Tuning a nanobody against ParE

The starting design is a 121-residue nanobody that lies across a strand and the neighboring helices of ParE, a plasmid stabilization system protein from Micrococcales. All structures and binding effects described here are computed, and none has been measured.

Target sequence: MTLRVGFHPDAVRELDDAIQWYDQGGQLRGARFRTDVNRVIDRLLEWPESAETIPDAPAGRVFRHAKVPHSHYRLVYYLTDEAVKIVAIAHERRMPLYWSGRD

Starting nanobody: EVQLVESGGGTVQPGGSLRLSCEVSGTFDSVAGGGWDRQAPGKQRELVATISITGRLYYADSVKGRFAISRDKDKNTVYLEMNNLKPEDTAVYYCDVFIDTGDGPDLLKSWGQGTQVTVSS

The predicted pose of the binder on its target:
């Protein structure tokens, strides 16, 4: 089974914004952040159910989150039979479940 | 279906130039953004350059002023122009892209198999 990787457009914007923010505050950290996000995705493609589930998430789907190392961000996703669906690159200080309408 | 074809790699002398291409083909609406990573033998993969979905550019410090990333919307291709190449640029270069397939709101993330760039005297 080969899973595809899909991003909600808002998640792509969050990724871009986070890279830019890290670049402003720590020059090389934007590059590191993007690399770490890609590594998390690679792990999820090998082990799709490895990340912790998110309690109290919207009914009908199991949402999970994976820490992006060396950052204050988590990759929020759910699975379909065919894909890893990334709904957010979520900063830890954002309101819980703010991404819940993105599925 | 969507396919990525990387091309433009090869062997070049120090100071030389190459242009890598990452062409997207198949059924889709557009290429929204992309980037290039590289990995030398025994080293971790590292980011080289990106062009965001809003068109903003990023370069690793090691390539600033020597490399240029661009996107040709008509050809659905992301390019990496590499100038003044150095032996430390030797690596397998991987492109990845975000693709609007037109089938829904999500962007498909896809990446290539890599193309070898070798800089040697």
């Amino acid at each position: 089974m080969t899973l595809r990787v899909g991003f909600h457009p808002d998640a792509v914007r969050e990724l871009d914004d986070a890279i830019q923010w890290y670049d402003q505050g720590g020059q090389l950290r934007g590059a590191r952040f993007r690399t770490d996000v890609n590594r998390v995705i690679d792990r999820l493609l090998e082990w799709p159910e490895s990340a912790e589930t998110i309690p109290d998430a919207p009914a009908g789907r199991v949402f999970r989150h994976a820490k992006v190392p060396h950052s204050h961000y988590r990759l929020v996703y759910y699975l379909t039979d065919e894909a890893v669906k990334i709904v957010a690159i979520a900063h830890e200080r954002r309101m819980p479940l703010y991404w819940s309408g993105r599925d | 279906e969507v396919q990525l074809v990387e091309s433009g790699g090869g062997t070049v002398q120090p100071g030389g130039s190459l242009r890598l291409s990452c062409e997207v083909s198949g059924t889709f609406d557009s290429v929204a953004g992309g980037g290039w990573d590289r990995q030398a033998p025994g080293k971790q993969r590292e980011l080289v350059a990106t062009i965001s979905i809003t068109g903003r550019l990023y370069y690793a410090d090691s390539v600033k002023g020597r490399f240029a990333i661009s996107r040709d919307k008509d050809k659905n291709t992301v390019y990496l122009e590499m100038n003044n190449l150095k032996p430390e640029d030797t690596a397998v270069y991987y492109c990845d892209v975000f693709i609007d397939t037109g089938d829904g709101p999500d962007l498909l993330k896809s990446w290539g198999q890599g193309t070898q760039v070798t800089v040697s005297s």

Residues are numbered sequentially along each chain, without an antibody numbering scheme. The nanobody's CDR3 runs beside the target strand, where its Leu107 and Lys109 form backbone hydrogen bonds with ParE Phe7 and Val5. Nanobody Phe98 and Trp111 add hydrophobic contacts nearby. CDR2 rests on the target helix that carries Val12, Gln20 and Asp23, while the binder's Asp37 and Asp96 form salt bridges with ParE Arg34. Each candidate is built on the best design so far, called the incumbent, and compared with it. Mutations always refer to the nanobody.

1. Y58P/L107V/L108H alters CDR2 and CDR3 together. Tyr58 lies against ParE Asp23 and Ala31, Leu107 bonds to the backbone of ParE Phe7 and touches Val12, and Leu108 meets the target's Arg4. Predicted affinity falls sharply, and the starting design remains the incumbent. No reliable binding orientation emerges, so there are no new contacts to examine. Proline could disturb the backbone around position 58, but the three mutations cannot be judged separately.

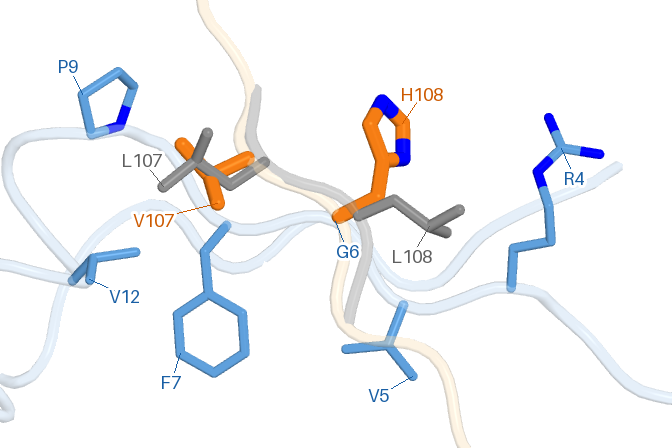
L107V and L108H near ParE Arg4 through Phe7, Pro9 and Val12, with old side chains in gray, new ones in orange and target residues in blue. In every panel, a dashed line is a polar contact in that particular model; the text goes by what most predictions agree on, which may be fewer bonds.

2. G35E/S52T/T54Q changes CDR1 Gly35, which grazes ParE Arg34, and two CDR2 residues: Ser52, which grazes ParE Asp16, and Thr54, which has no lasting contact. The combination is computed to be neutral and is not kept. Glu35 forms a salt bridge with the target's Arg34 and a hydrogen bond with its Asn38, while Thr52 settles against ParE Asp16. However, the nanobody shifts and its Asp37 loses the bridge to Arg34, so gains and losses may cancel.

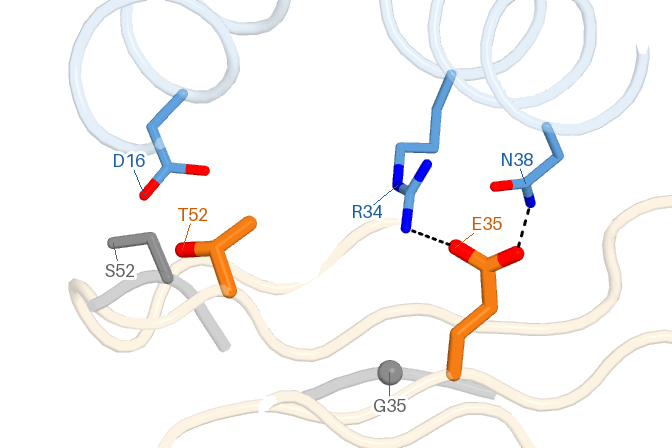
G35E and S52T with ParE Asp16, Arg34 and Asn38.

3. I53L/L107M/L108Y replaces CDR2 Ile53, which touches ParE Val12, along with the CDR3 leucines that meet the target's Phe7, Val12 and Arg4. The set is predicted to impair binding and is dropped. Tyr108 reaches further, touching ParE Gly6 and hydrogen-bonding to Lys85, and Leu53 retains the original contact. Met107 keeps its backbone bond but leaves ParE Val12, and the binder's Lys109 loses side-chain contact with ParE Val5. Looser hydrophobic packing may outweigh what the tyrosine adds.

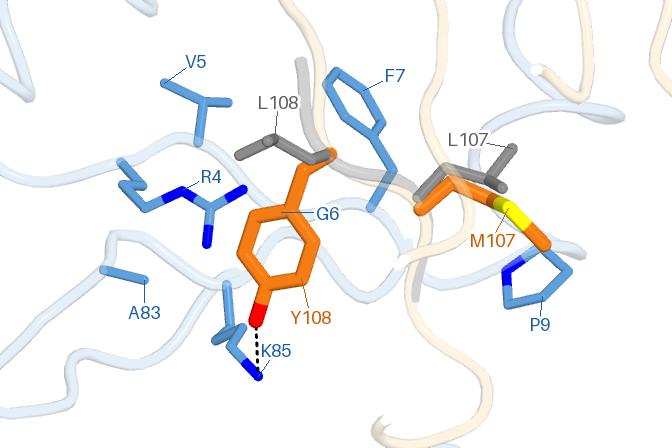
L107M and L108Y beside ParE Arg4 through Phe7, Pro9, Ala83 and Lys85.

4. R56G removes a CDR2 side chain that leans on ParE Gln20 and hydrogen-bonds to it. Predicted affinity holds steady, and the incumbent stands. Gly56 makes no sustained contact, while the binder's Lys109 gains a hydrogen bond to ParE Asn38. Either the Gln20 interaction contributes little or the new bond compensates.

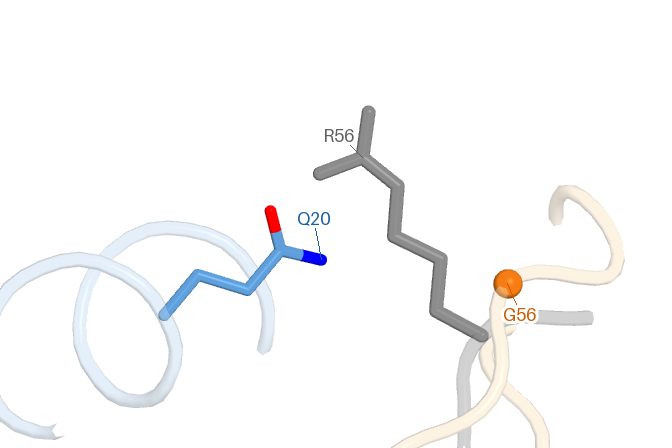
R56G opposite ParE Gln20.

5. T54D/Y58F/K109Y changes Thr54, which is free of steady contacts, Tyr58, beside ParE Asp23 and Ala31, and Lys109. This CDR3 lysine touches the target's Val5, Phe7 and Ile41, and sits near the like charge of its Arg34. The combination is computed to be favorable and becomes the incumbent. Tyr109 preserves the backbone bond, covers ParE Val5 and Phe7, and hydrogen-bonds to Asn38. Phe58 stays against ParE Asp23, Asp54 has no steady partner, and binder Ile53 gains ParE Pro9 and Arg13, although the Asp37 salt bridge is lost. Relief of charge repulsion is a plausible contribution, but no single mutation can take the credit.

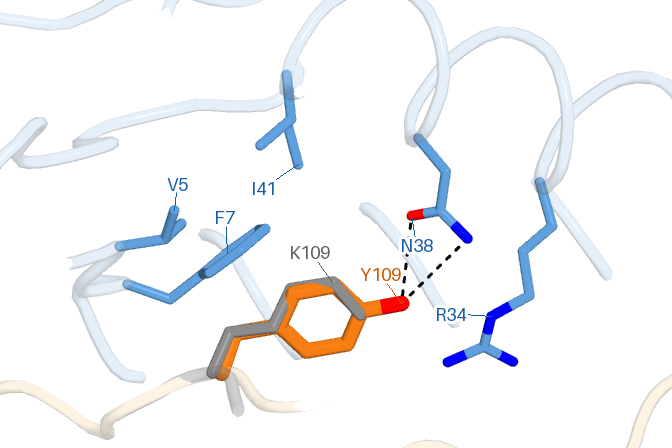
K109Y among ParE Val5, Phe7, Arg34, Asn38 and Ile41.

6. L107I exchanges the CDR3 leucine whose backbone bonds to ParE Phe7 for its isomer. Predicted binding is essentially unchanged, so leucine stays. Ile107 keeps the bond and contacts the target's Pro9 and Val12, but binder Ile53 loses ParE Pro9 and Arg13. The two loops appear to trade contacts on the same patch.

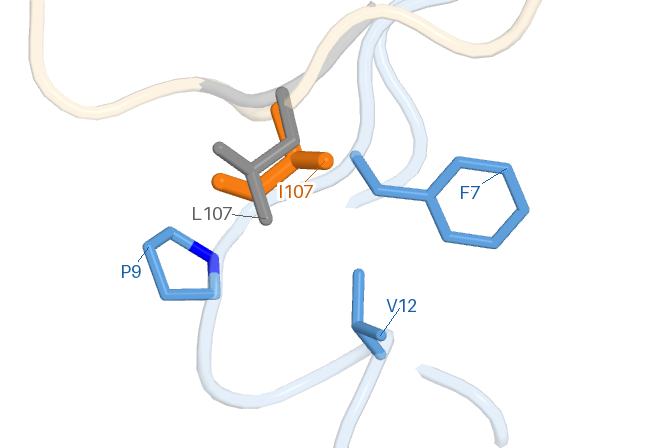
L107I beside ParE Phe7, Pro9 and Val12.

7. S52Y puts a large ring in place of the CDR2 serine, which in this incumbent rests against ParE Asp16. The mutation is computed to be neutral and is set aside. Tyr52 spans the target's Asp16 and Gln20, but its neighbors give ground: Ile53 leaves ParE Pro9, Phe58 leaves ParE Asp23, and Arg56 loses a salt bridge to ParE Asp17. The ring seems to fit at the expense of the rest of the loop.

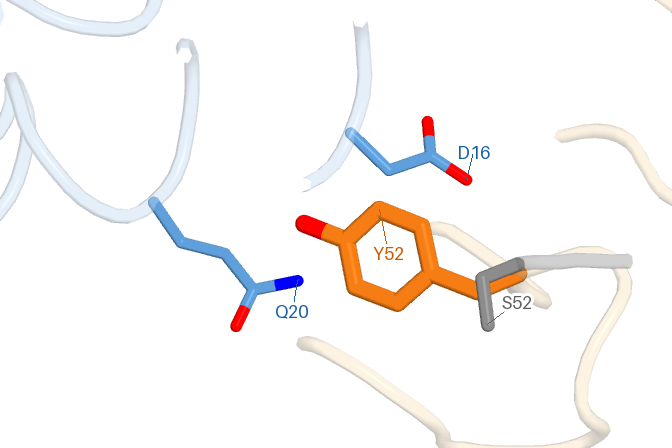
S52Y facing ParE Asp16 and Gln20.

8. Y109V shortens the CDR3 residue that covers ParE Val5 and Phe7 and hydrogen-bonds to Asn38. Predicted affinity falls, and tyrosine is retained. Val109 maintains the backbone bond and both hydrophobic contacts but cannot bond to the target's Asn38. The site probably rewards a larger side chain with a polar tip.

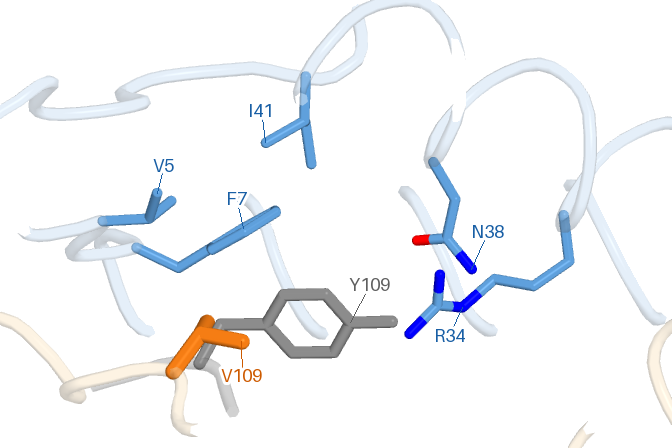
Y109V with ParE Val5, Phe7, Arg34, Asn38 and Ile41.

9. D106I replaces a CDR3 aspartate that touches ParE Phe7 and forms a salt bridge with Lys85. The change is predicted to improve binding and joins the incumbent. Ile106 lies across the target's Gly6, Phe7, His8 and Lys85. An exposed salt bridge often yields little because both charges must shed water, so burying this stretch of strand under a nonpolar side chain is likely worth more.

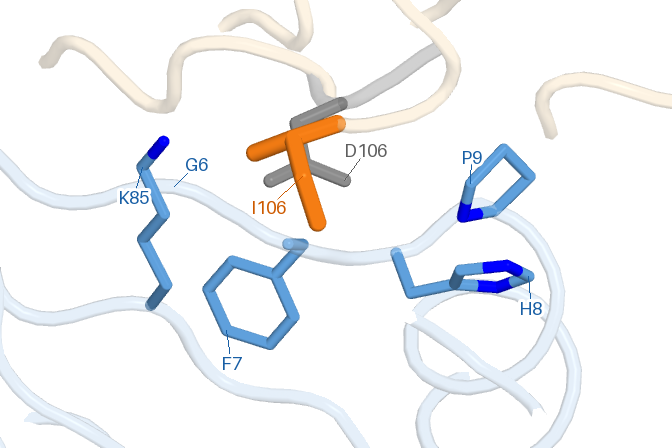
D106I beside ParE Gly6, Phe7, His8, Pro9 and Lys85.

10. P105V changes the adjacent CDR3 proline, which only brushes ParE Phe7, His8, Pro9 and Asp103. It is computed to be unfavorable, and proline stays. Val105 contacts ParE Lys85, while binder Ile106 moves from the target's Gly6 and His8 toward Pro9 and Val12, forming a backbone bond with Phe7. Binder Ile53 also loses ParE Pro9. Proline restricts the backbone and may hold the loop in a better arrangement.

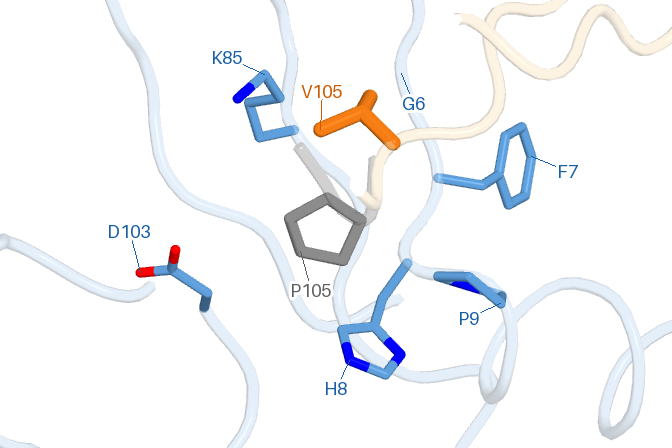
P105V near ParE Gly6 through Pro9, Lys85 and Asp103.

11. D96I removes the CDR3 carboxylate that pairs with ParE Arg34. Predicted affinity shows no clear change, and the mutation is not adopted. Ile96 makes only glancing contact with the target's Arg34 and Asn38, but binder Asp37 resumes its salt bridge with that arginine. One acidic partner apparently can stand in for another.

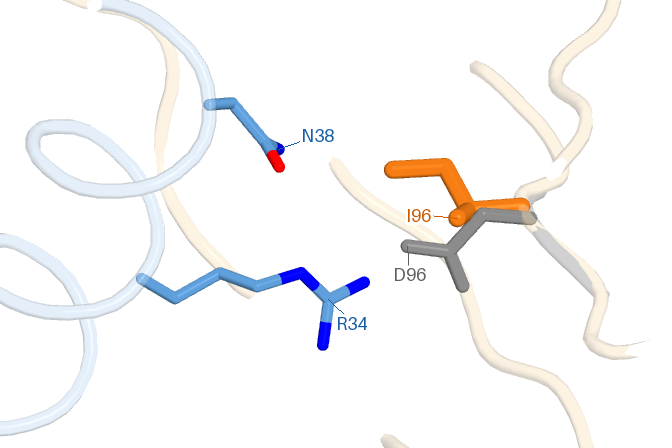
D96I near ParE Arg34 and Asn38.

12. I53V trims one carbon from the CDR2 residue that sits against ParE Pro9, Val12 and Arg13. This is predicted to impair binding, and isoleucine is kept. Val53 only skims the target's Val12 and Asp16, and binder Asp54 loses a salt bridge that it makes with ParE Arg13 in this incumbent. Although binder Phe58 picks up ParE Gly30 and Ala31, valine seems too short to fill its own patch.

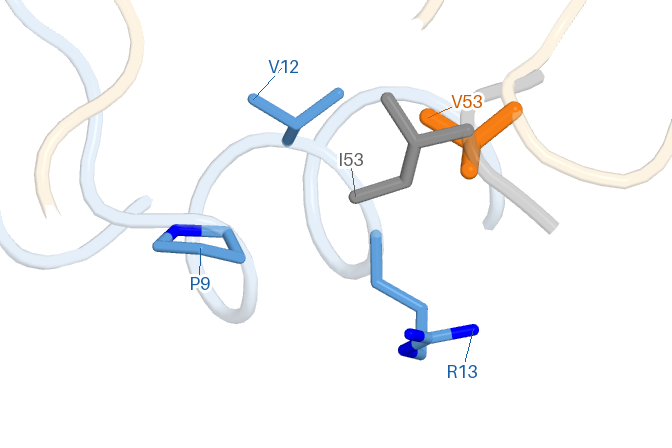
I53V opposite ParE Pro9, Val12 and Arg13.

13. Y109R substitutes arginine for the tyrosine that contacts ParE Val5, Phe7 and Asn38. The substitution is computed to be unfavorable, leaving the incumbent in place. Arg109 preserves these contacts, including the hydrogen bonds, and binder Asp37 regains its salt bridge. Yet the arginine brings a positive charge close to ParE Arg34, as the original lysine did. Together with the valine result, this suggests that the position needs both reach and freedom from positive charge.

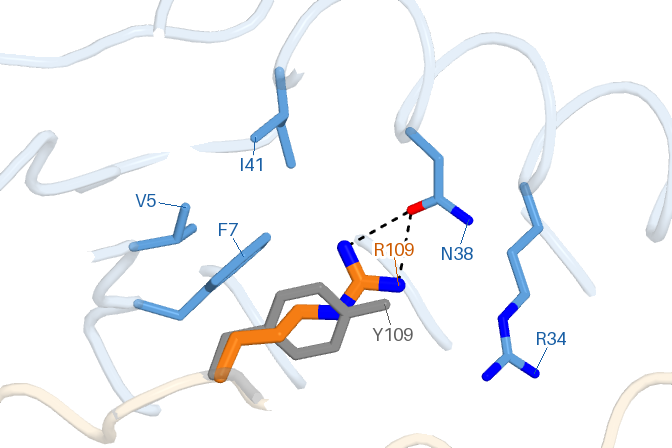
Y109R among ParE Val5, Phe7, Arg34, Asn38 and Ile41.

14. P105Y places an aromatic side chain where the proline lightly touches ParE Phe7, His8, Pro9 and Asp103. Predicted affinity falls steeply, and the candidate is discarded. Tyr105 meets the target's Gly6 and Lys85, and the whole nanobody shifts. Binder Ile106 again slides toward ParE Pro9 and Val12, while Ile53 loses ParE Pro9 and Arg13. Both proline replacements thus rearrange the loop similarly, and the bulkier one appears to disrupt more.

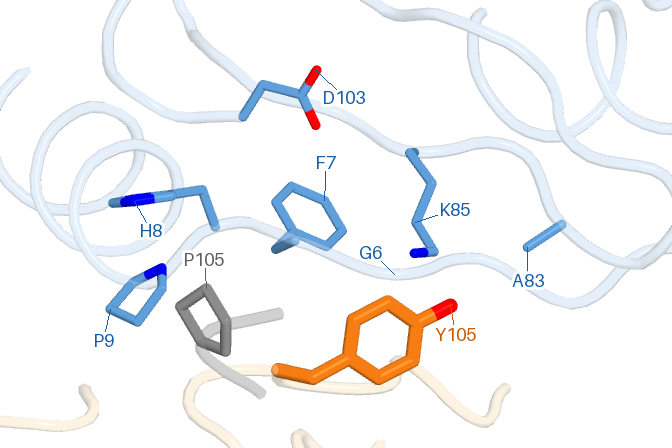
P105Y near ParE Gly6 through Pro9, Ala83, Lys85 and Asp103.

15. S52G deletes the side chain of the CDR2 serine, now only just touching ParE Asp16. Predicted affinity rises, and the candidate becomes the incumbent. Gly52 still grazes the same residue, and binder Asp54 loses its salt bridge with ParE Arg13, so the contacts do not explain the gain. Glycine may allow a backbone shape less accessible to serine, threonine or tyrosine.

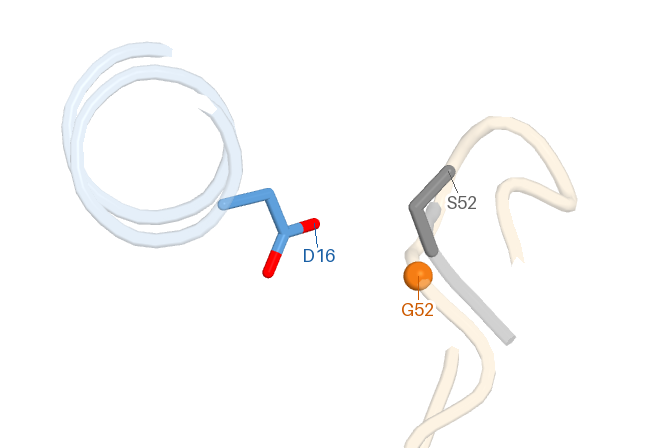
S52G beside ParE Asp16.

16. F58L replaces the CDR2 ring that now lies against ParE Ile19 and Asp23. The mutation is predicted to impair binding and is rejected. Leu58 keeps the target's Ile19 but exchanges Asp23 for Gln20. New hydrogen bonds from binder Asp37 to ParE Asn38, and from binder Arg56 to the backbone of ParE Asp16, do not make up the difference. A flat aromatic ring probably covers this helix face better.

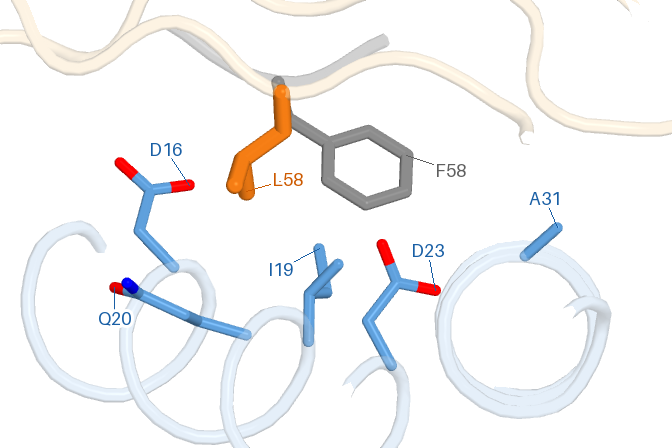
F58L with ParE Asp16, Ile19, Gln20, Asp23 and Ala31.

The best design overall is candidate 15, which carries S52G/T54D/Y58F/D106I/K109Y. Its predicted binding is far better than that of the starting design, and its interface is modelled with confidence.

Final nanobody: EVQLVESGGGTVQPGGSLRLSCEVSGTFDSVAGGGWDRQAPGKQRELVATIGIDGRLFYADSVKGRFAISRDKDKNTVYLEMNNLKPEDTAVYYCDVFIDTGDGPILLYSWGQGTQVTVSS

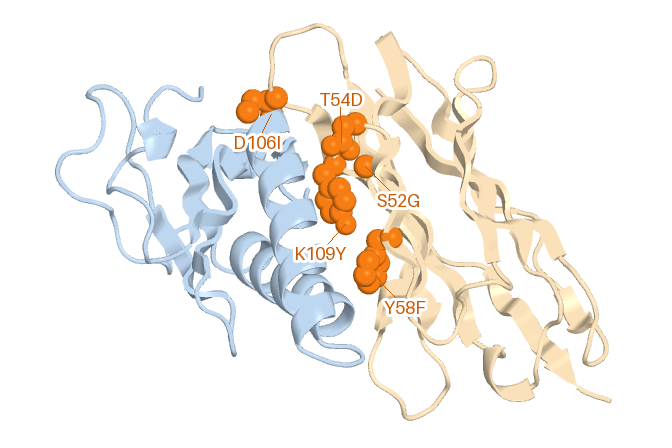
The final complex, with ParE in pale blue, the nanobody in pale orange and side chains that differ from the start as orange spheres.

The predictions favor a binder that pairs with the ParE strand and covers it with largely nonpolar side chains. Nanobody positions 107 and 109 supply the backbone bonds to ParE Phe7 and Val5, supported by the binder's Phe98 and Trp111. Position 106 does better with isoleucine than with aspartate, and position 107 accepts leucine or isoleucine. Position 109 favors tyrosine, which is large, uncharged and able to hydrogen-bond, with ParE Arg34 as its partner in the final model.

On the helical side, the predictions favor isoleucine at binder position 53 against ParE Pro9, Val12 and Arg13, an aromatic ring at 58 against ParE Ile19 and Asp23, and glycine at 52. The target's Arg34 finds an acidic partner in binder Asp96 or Asp37. The changes to avoid are replacing binder Pro105, shrinking the side chains at 53, 58 or 109, and placing a positive charge at 109 beside ParE Arg34. Added contacts offer little predicted benefit when they displace those that neighboring residues already make.